# Mutational analysis of a nanobody interface with a Desulfovibrio protein

The target is a putative cytosolic protein from Desulfovibrio, possibly a single domain of it.

Target sequence: MPTEKNVHVVEVKRNPKKENLPEDVAPIMDLLEEDLRGSKGKPRGTEWNNCGPYKQLGRNYYHCHLNRSYVAVWEIIKKNGVITCKVVYAGTRENVPTK

Starting nanobody, numbered sequentially rather than by an antibody scheme: QVQLQESGGGLVQAGGSLRLSCAASGNITRILGWGWYRQAPGKERELVASILTKRRIKYADSVKGRFTISRDNAKNTVYLQMNSLKPEDTAVYYCAAITSIERIRGYYREEDYQYWGQGTQVTVSS

This is the structural model for those sequences.
Amino acid sequence: MPTEKNVHVVEVKRNPKKENLPEDVAPIMDLLEEDLRGSKGKPRGTEWNNCGPYKQLGRNYYHCHLNRSYVAVWEIIKKNGVITCKVVYAGTRENVPTK
Amino acid sequence: QVQLQESGGGLVQAGGSLRLSCAASGNITRILGWGWYRQAPGKERELVASILTKRRIKYADSVKGRFTISRDNAKNTVYLQMNSLKPEDTAVYYCAAITSIERIRGYYREEDYQYWGQGTQVTVSS
Repeated sequence: MPTEKNVHVVEVKRNPKKENLPEDVAPIMDLLEEDLRGSKGKPRGTEWNNCGPYKQLGRNYYHCHLNRSYVAVWEIIKKNGVITCKVVYAGTRENVPTK
Repeated sequence: QVQLQESGGGLVQAGGSLRLSCAASGNITRILGWGWYRQAPGKERELVASILTKRRIKYADSVKGRFTISRDNAKNTVYLQMNSLKPEDTAVYYCAAITSIERIRGYYREEDYQYWGQGTQVTVSS
């Protein structure tokens, strides 16, 4: 089997019915979903505020702010050549999960 | 710091088609959202179509079913495929872009777009 040097399948898994995003924030979360696919789960900080590791849930968890009041948190899972970004939270900052 | 340039305008007979392109150049970090606007003589500039994601596309009612917006992120380019053209589509067409997340909640509003092209004339003859 030939080896592709930089090829990964990137998936993003969301459950929008469990996300508590108002109409003016939901488009921002949809944009983040696209960026997660294009960045293998690590979007650049030039467009996203407070983007980076989310240590409260563990080593493979990441977060960013959708705006001043809303955040998204995801887990990066690498298995069998697939990178899966599993969104575990999208909602207000006050309700963001901790351990 | 971002320049937008439209191309593909021109003269076409009613019922015909044109494809507009708009390419971004300069110091580009990333284009988050795109819009196409048009302005006919003596009229206010109006939204034709906007795109944020493939699931977040908006069209003016007057062009729904006839025009299609798309984007190529690798080329920093937005397109407007215009089919079944009518004389009332005659206008200068402008592309516009947003590069800041804080502007996204207003992605359908003209004042939220940060960069504008110089425009390309589309003339549809009867």

All structures and binding effects described here are computed, and none has been tested experimentally.

## CDR3 and the acidic side chains of the target

The first candidate carries R105L in CDR3 and is predicted to bind worse than the starting design, which remains the template. The binder's R105 lies against D24, in a target loop, and forms a salt bridge with it. Leucine offers no charge to pair with the carboxylate. The candidate has no reliably modeled pose, so the lost pairing is a plausible explanation rather than a demonstrated one.

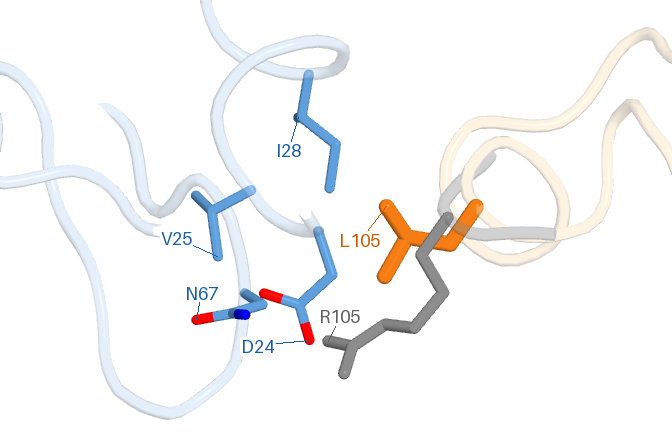
R105L near target D24, V25, I28 and N67, with the old side chain in gray, the new one in orange and target residues in blue. Each close-up shows one of several predicted models, with close polar atoms joined by dashes; the text counts only contacts that most of the models share.

Taken together, K54N+I101Y appear to disfavor binding strongly in the model. In the template, K54 of CDR2 makes a backbone hydrogen bond with target E34, while I101 of CDR3 rests on target E47 and W48. Asparagine removes a positive charge near an acidic helix, and tyrosine may be too large for the isoleucine's place. The candidate's placement is uncertain, and the two effects cannot be separated.

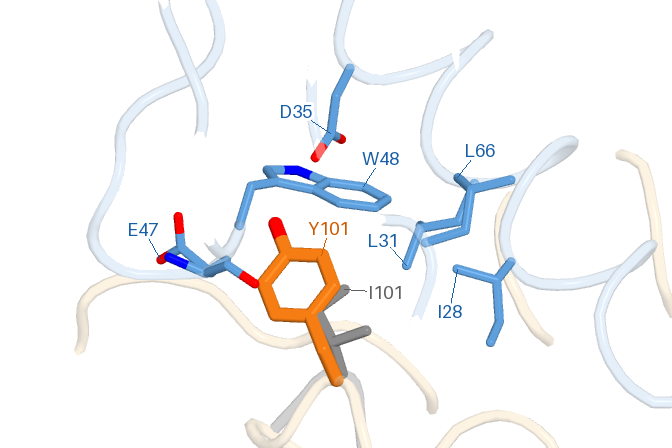
I101Y, overlaid on the template's pose, near target I28, L31, E47 and W48.

With T29N+L32I+R105E installed, the nanobody is expected to be an inferior binder. In CDR1 of the template, T29 only grazes target E47, and L32 contacts target L31. No dependable pose shows how their replacements sit. The most evident liability is the charge reversal at binder position 105, which would set a carboxylate beside target D24, although the CDR1 mutations may also contribute.

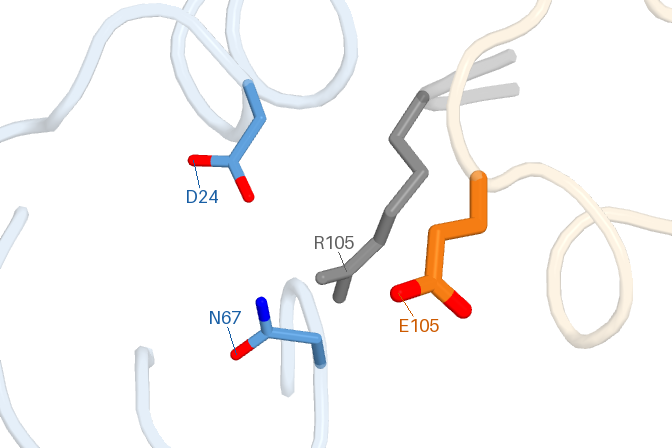
R105E, overlaid on the template's pose, near target D24 and N67.

The predicted outcome of R30L+R56A+I101V for engagement of the target is a loss. The binder's R30, in CDR1, forms salt bridges with target D35 and E47. Its R56, in CDR2, lies across target A26, P27 and D30 and pairs with the last of these. Neither leucine nor alanine can supply such pairing, and valine shortens the side chain facing target W48. The pose is unresolved, but removing positive charge from this acidic interface is a likely cause.

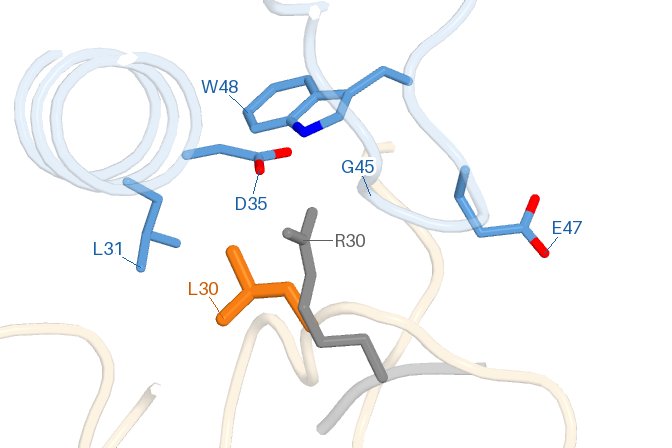
R30L near target L31, D35, E47 and W48.

## CDR1 and the face of the target helix

In the presence of L32Y+K54E+G106P, predicted binding is enhanced, and this candidate becomes the template. The binder's Y32 retains the leucine's contact with target L31 and adds a hydrogen bond to the backbone of target E47, a dual role suited to a ring tipped with a hydroxyl. In CDR3, where glycine made no steady contact, P106 now lies against target E23, D24 and P27. The binder's E54 keeps the backbone hydrogen bond with target E34 but brings two negative charges close together.

The surroundings also adjust. The binder's T29 settles against target T46, and its R71 pairs with target E34. Conversely, binder R55 approaches the similarly charged target R37, while binder T53 and R56 lose their packing on target D30 and A26, respectively. The new contacts at positions 32 and 106 plausibly outweigh these costs, but no mutation can be credited individually.

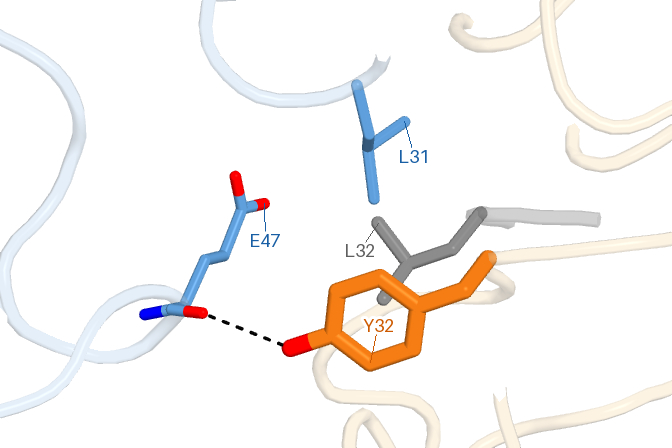
L32Y near target L31 and E47.

Next to the new template, the I104L variant is predicted to bind much worse. The binder's I104, in CDR3, sits on P27 and I28 of the target helix. Leucine has the same size and similar hydrophobicity but branches one carbon farther from the backbone. No trustworthy pose emerges, yet so large an effect from an isomer suggests that this position depends on precise shape.

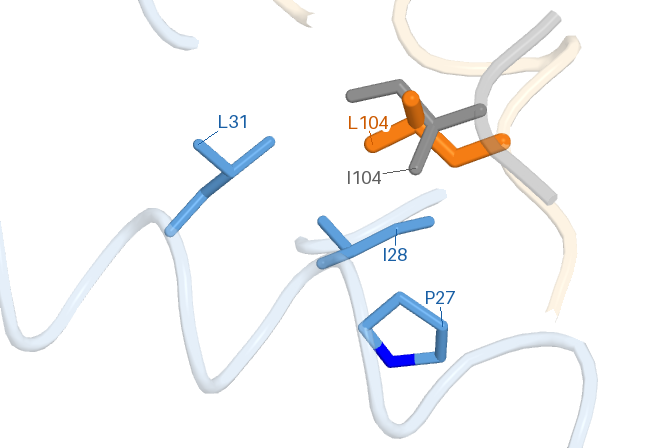
I104L near target P27, I28 and L31.

Considered as a pair, R30Y+I104F appear to disfavor modeled binding heavily. Tyrosine at binder position 30 cannot reproduce the salt bridges with target D35 and E47, and phenylalanine puts a broad ring where isoleucine meets target P27 and I28. Either could suffice, and the candidate cannot be placed with confidence.

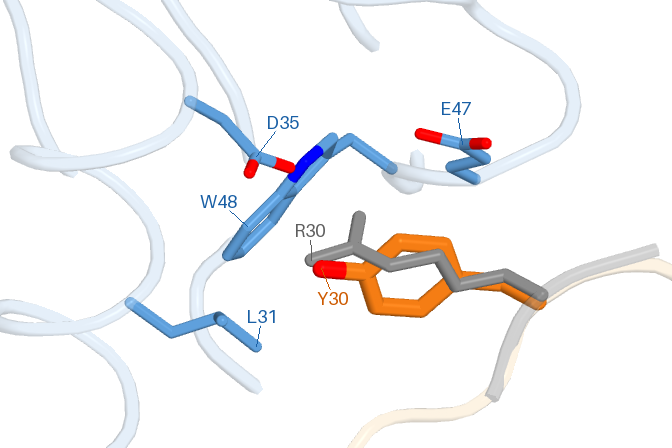
R30Y, overlaid on the template's pose, near target L31, D35, E47 and W48.

With R30G+Y32D installed, the nanobody is expected to be a far inferior binder. Glycine removes the side chain that pairs with target D35 and E47. Aspartate replaces the ring on target L31 with a short, charged group that is unlikely to reach the backbone of target E47. Although the pose is undetermined, CDR1 presumably loses both its electrostatic and its hydrophobic complementarity.

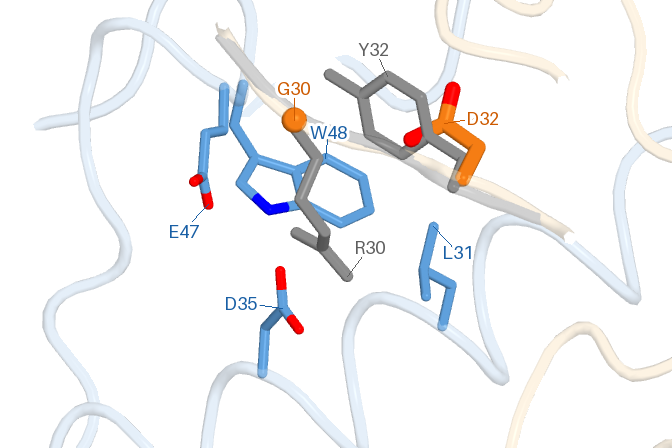
R30G+Y32D, overlaid on the template's pose, near target L31, D35, E47 and W48.

The computed outcome of T29N+R30M is a large loss in binding. The binder's N29 hydrogen bonds to target T46, against which the threonine packed. Its M30, long but uncharged, forms no salt bridges and merely brushes target D35, R44 and W48. The hydrogen bond from binder Y32 and the salt bridge from binder R71 also disappear. Added packing by binder L52, T53 and I101 does not compensate, which suggests that nonpolar contact is a poor substitute for the arginine's charge.

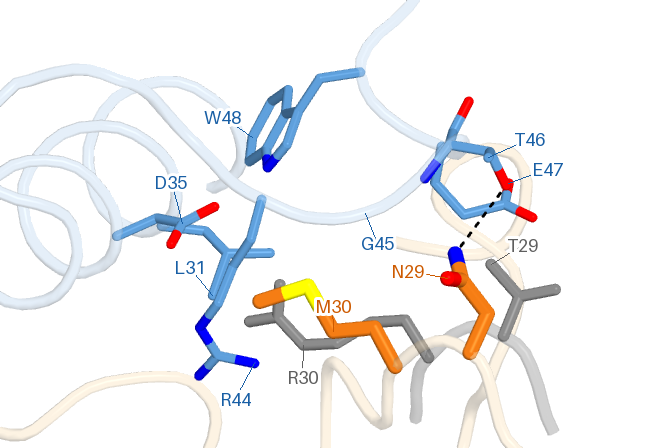
T29N+R30M near target D35, R44, T46, E47 and W48.

## CDR2 and the flanking loops

In the presence of E54D+R56K+I101P, predicted binding is greatly diminished. Aspartate shortens the binder side chain beside target E34. Lysine retains the charge of binder R56 but lacks the flat guanidinium group of a residue that both contacts target P27 and pairs with target D30. Proline constrains the CDR3 backbone where I101, in this template, touches target I28 and W48. Without a credible pose, the loss cannot be apportioned.

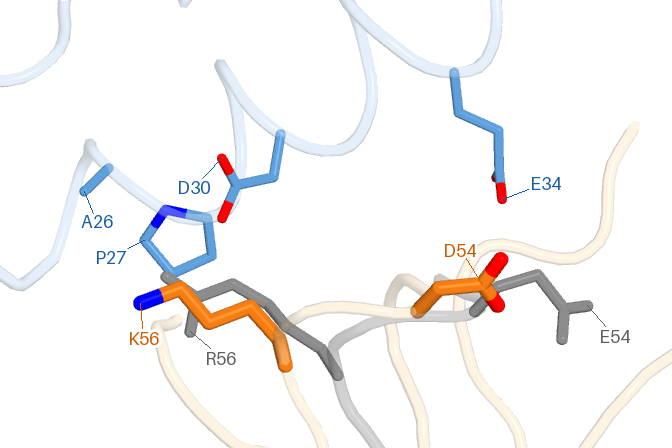
E54D+R56K near target A26, P27, D30 and E34.

Relative to the template, the R30Y+L52K+P106K variant is predicted to bind far more weakly. The binder again gives up its salt bridges with target D35 and E47. A charged lysine also replaces L52 of CDR2, a nonpolar partner for target P27, and another replaces the proline lying on target E23, D24 and P27. The model yields no secure pose, so the effect of each lysine remains unknown.

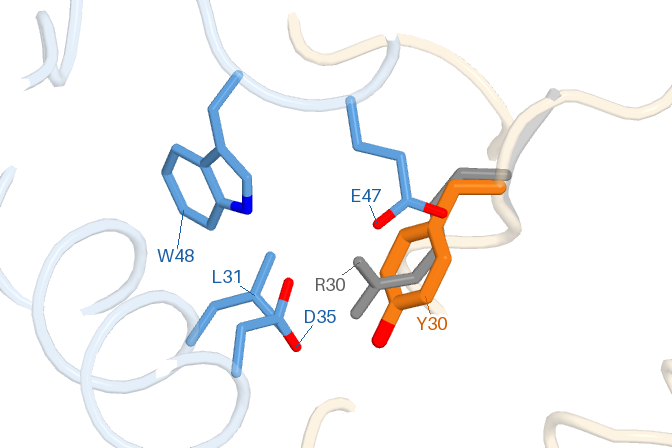
R30Y, overlaid on the template's pose, near target L31, D35, E47 and W48.

Taken jointly, Y32K+L52F appear in the model to disfavor binding strongly. Lysine at binder position 32 might seem suited to an acidic target, but the tyrosine it replaces engages the nonpolar target L31 and the backbone of target E47. Phenylalanine at binder position 52 may meanwhile crowd target P27. Both explanations are tentative, because no convincing pose is obtained.

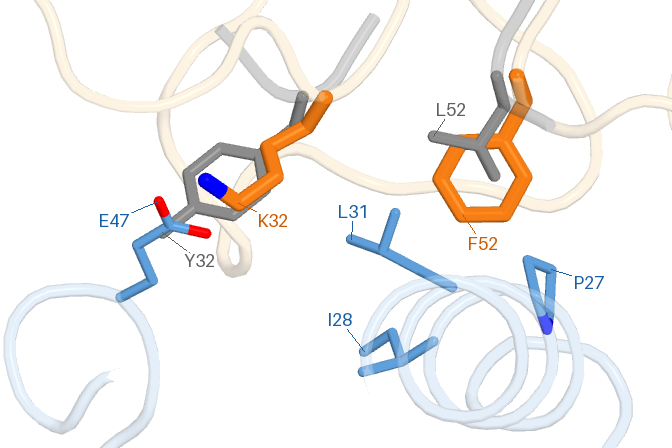
Y32K+L52F near target P27, I28, L31 and E47.

With T29N+R30K installed, the nanobody is expected to be an inferior binder. The binder's N29 packs against target T46 and hydrogen bonds to both its side chain and its backbone. Its K30 still lies on target E47 but forms neither of the arginine's salt bridges. Elsewhere, binder L52 and T53 gain packing and the like-charge approaches of binder E54 and R55 vanish, as does the R71 salt bridge.

This candidate differs from T29N+R30M only at position 30 and suffers less. Positive charge therefore seems helpful there, while the reach and hydrogen-bonding geometry of arginine may be needed to span both target carboxylates.

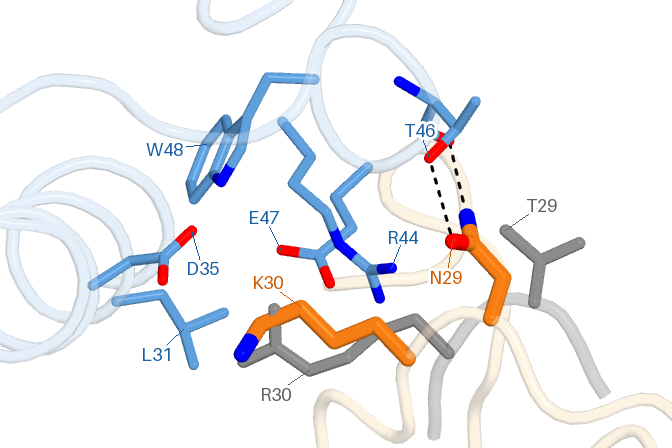
T29N+R30K near target D35, T46, E47 and W48.

## The periphery of the interface and CDR3

The predicted outcome of G33V, in CDR1, is an improvement, and the mutation enters the template. Neither glycine nor valine makes steady contact with the target. The unfavorable approach of binder E54 to target E34 disappears, but so does the salt bridge between binder R71 and the same glutamate. The contacts thus offer no clear explanation. Valine may restrict the backbone next to binder Y32, although this is conjecture.

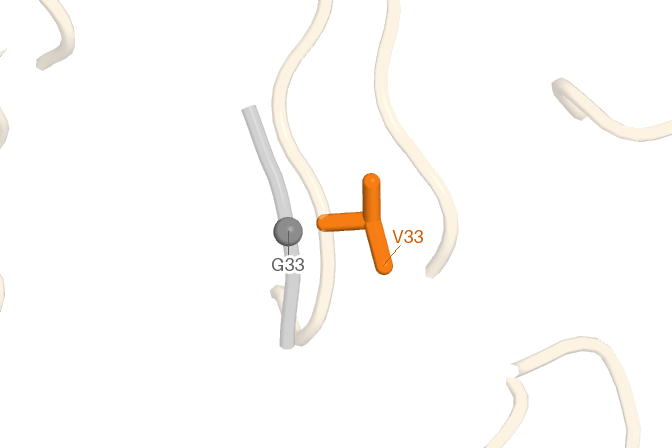
G33V, with no target residue close enough to be drawn.

In the presence of K58N+P106K, computed binding is enhanced, and both mutations are carried into the template. Binder position 58, in CDR2, has no steady target contact before or after. The binder's K106 gives up the proline's packing on target D24 and P27, but lies along target E23, forms a salt bridge with it and makes a backbone hydrogen bond with target D24. The neighboring binder R105 also gains packing on D24.

A flexible, positive side chain suits this acidic loop and is the likelier source of the gain, though K58N is not tested separately. The earlier loss with R30Y+L52K+P106K therefore probably arose from the other two mutations.

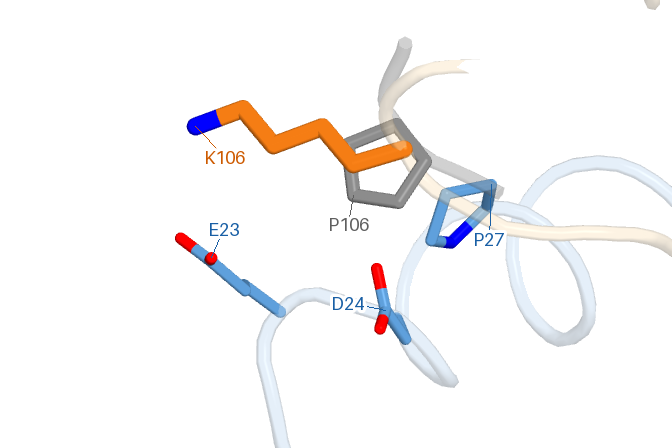
P106K near target E23, D24 and P27.

Next to this template, the R105S variant is predicted to bind worse. Here the binder's R105 packs against target D24 without a salt bridge, whereas the short serine makes only glancing contact with target D24 and P27. The backbone hydrogen bond between binder K106 and target D24 is lost too. Arginine may thus help to position its neighbor, besides supplying positive charge.

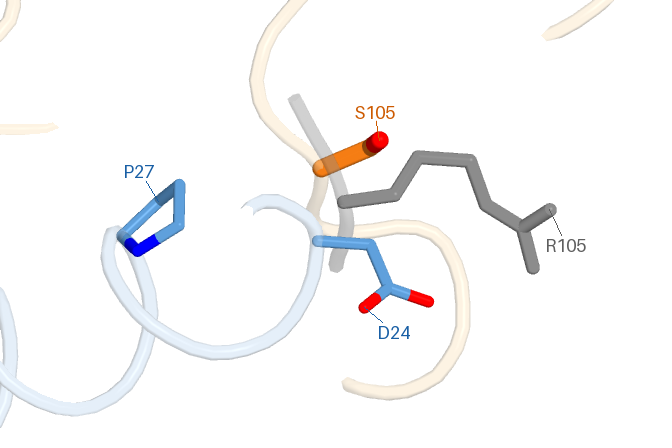
R105S near target D24 and P27.

In combination, R56P+I101T appear to disfavor modeled binding severely. Proline at binder position 56 makes no steady contact, forfeiting the arginine's packing on target P27 and its salt bridge with target D30. The binder's T101 keeps the contact with target W48, adds one with target I28 and hydrogen bonds to the backbone of target L66. The loss more plausibly stems from R56P, although a polar threonine among hydrophobic residues may carry its own cost.

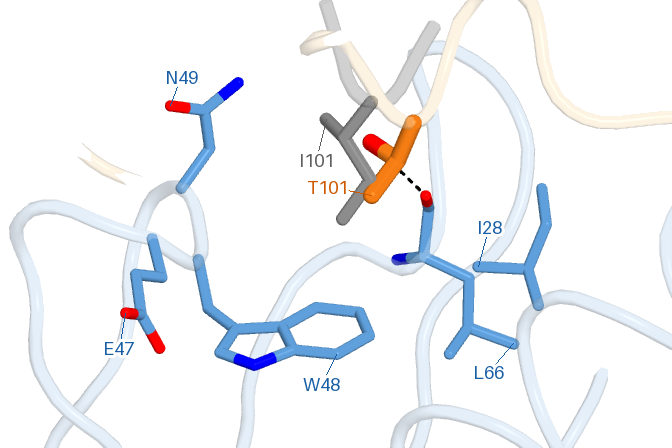
I101T near target I28, W48 and L66.

## Requirements of the target surface

The best design is the template obtained with K58N+P106K. Relative to the start it carries L32Y+G33V+K54E+K58N+G106K, has a confidently modeled interface and is predicted to bind far better.

Final sequence: QVQLQESGGGLVQAGGSLRLSCAASGNITRIYVWGWYRQAPGKERELVASILTERRINYADSVKGRFTISRDNAKNTVYLQMNSLKPEDTAVYYCAAITSIERIRKYYREEDYQYWGQGTQVTVSS

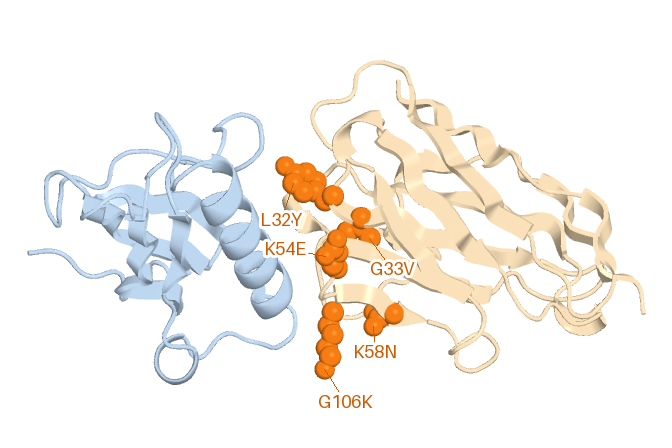
The final complex, with the target in pale blue, the binder in pale orange and side chains that differ from the start as orange spheres.

The predictions favor a binder that covers a hydrophobic patch, formed by target P27, I28, L31 and W48, and pairs positive side chains with the carboxylates around it. On the patch, they favor isoleucine at binder position 104, leucine at 52 and isoleucine at 101, with tyrosine at 32 reaching from target L31 to the E47 backbone. Only the preference at 104 rests on a single mutation. Just outside the contact surface, valine is preferred to glycine at binder position 33.

Around the patch, the favored binder residues are R30 for target D35 and E47, R56 for target D30, R105 beside target D24 and K106 for target E23. In the final model, binder R55 also pairs with target E33, while binder T29 and T53 add packing. The changes to avoid, on these predictions, are replacing the arginines at 30, 56 or 105, placing charge on the hydrophobic patch, and altering the shape of I104. Extra hydrogen bonds or packing do not rescue any candidate that gives up the salt bridges of binder R30 or R56.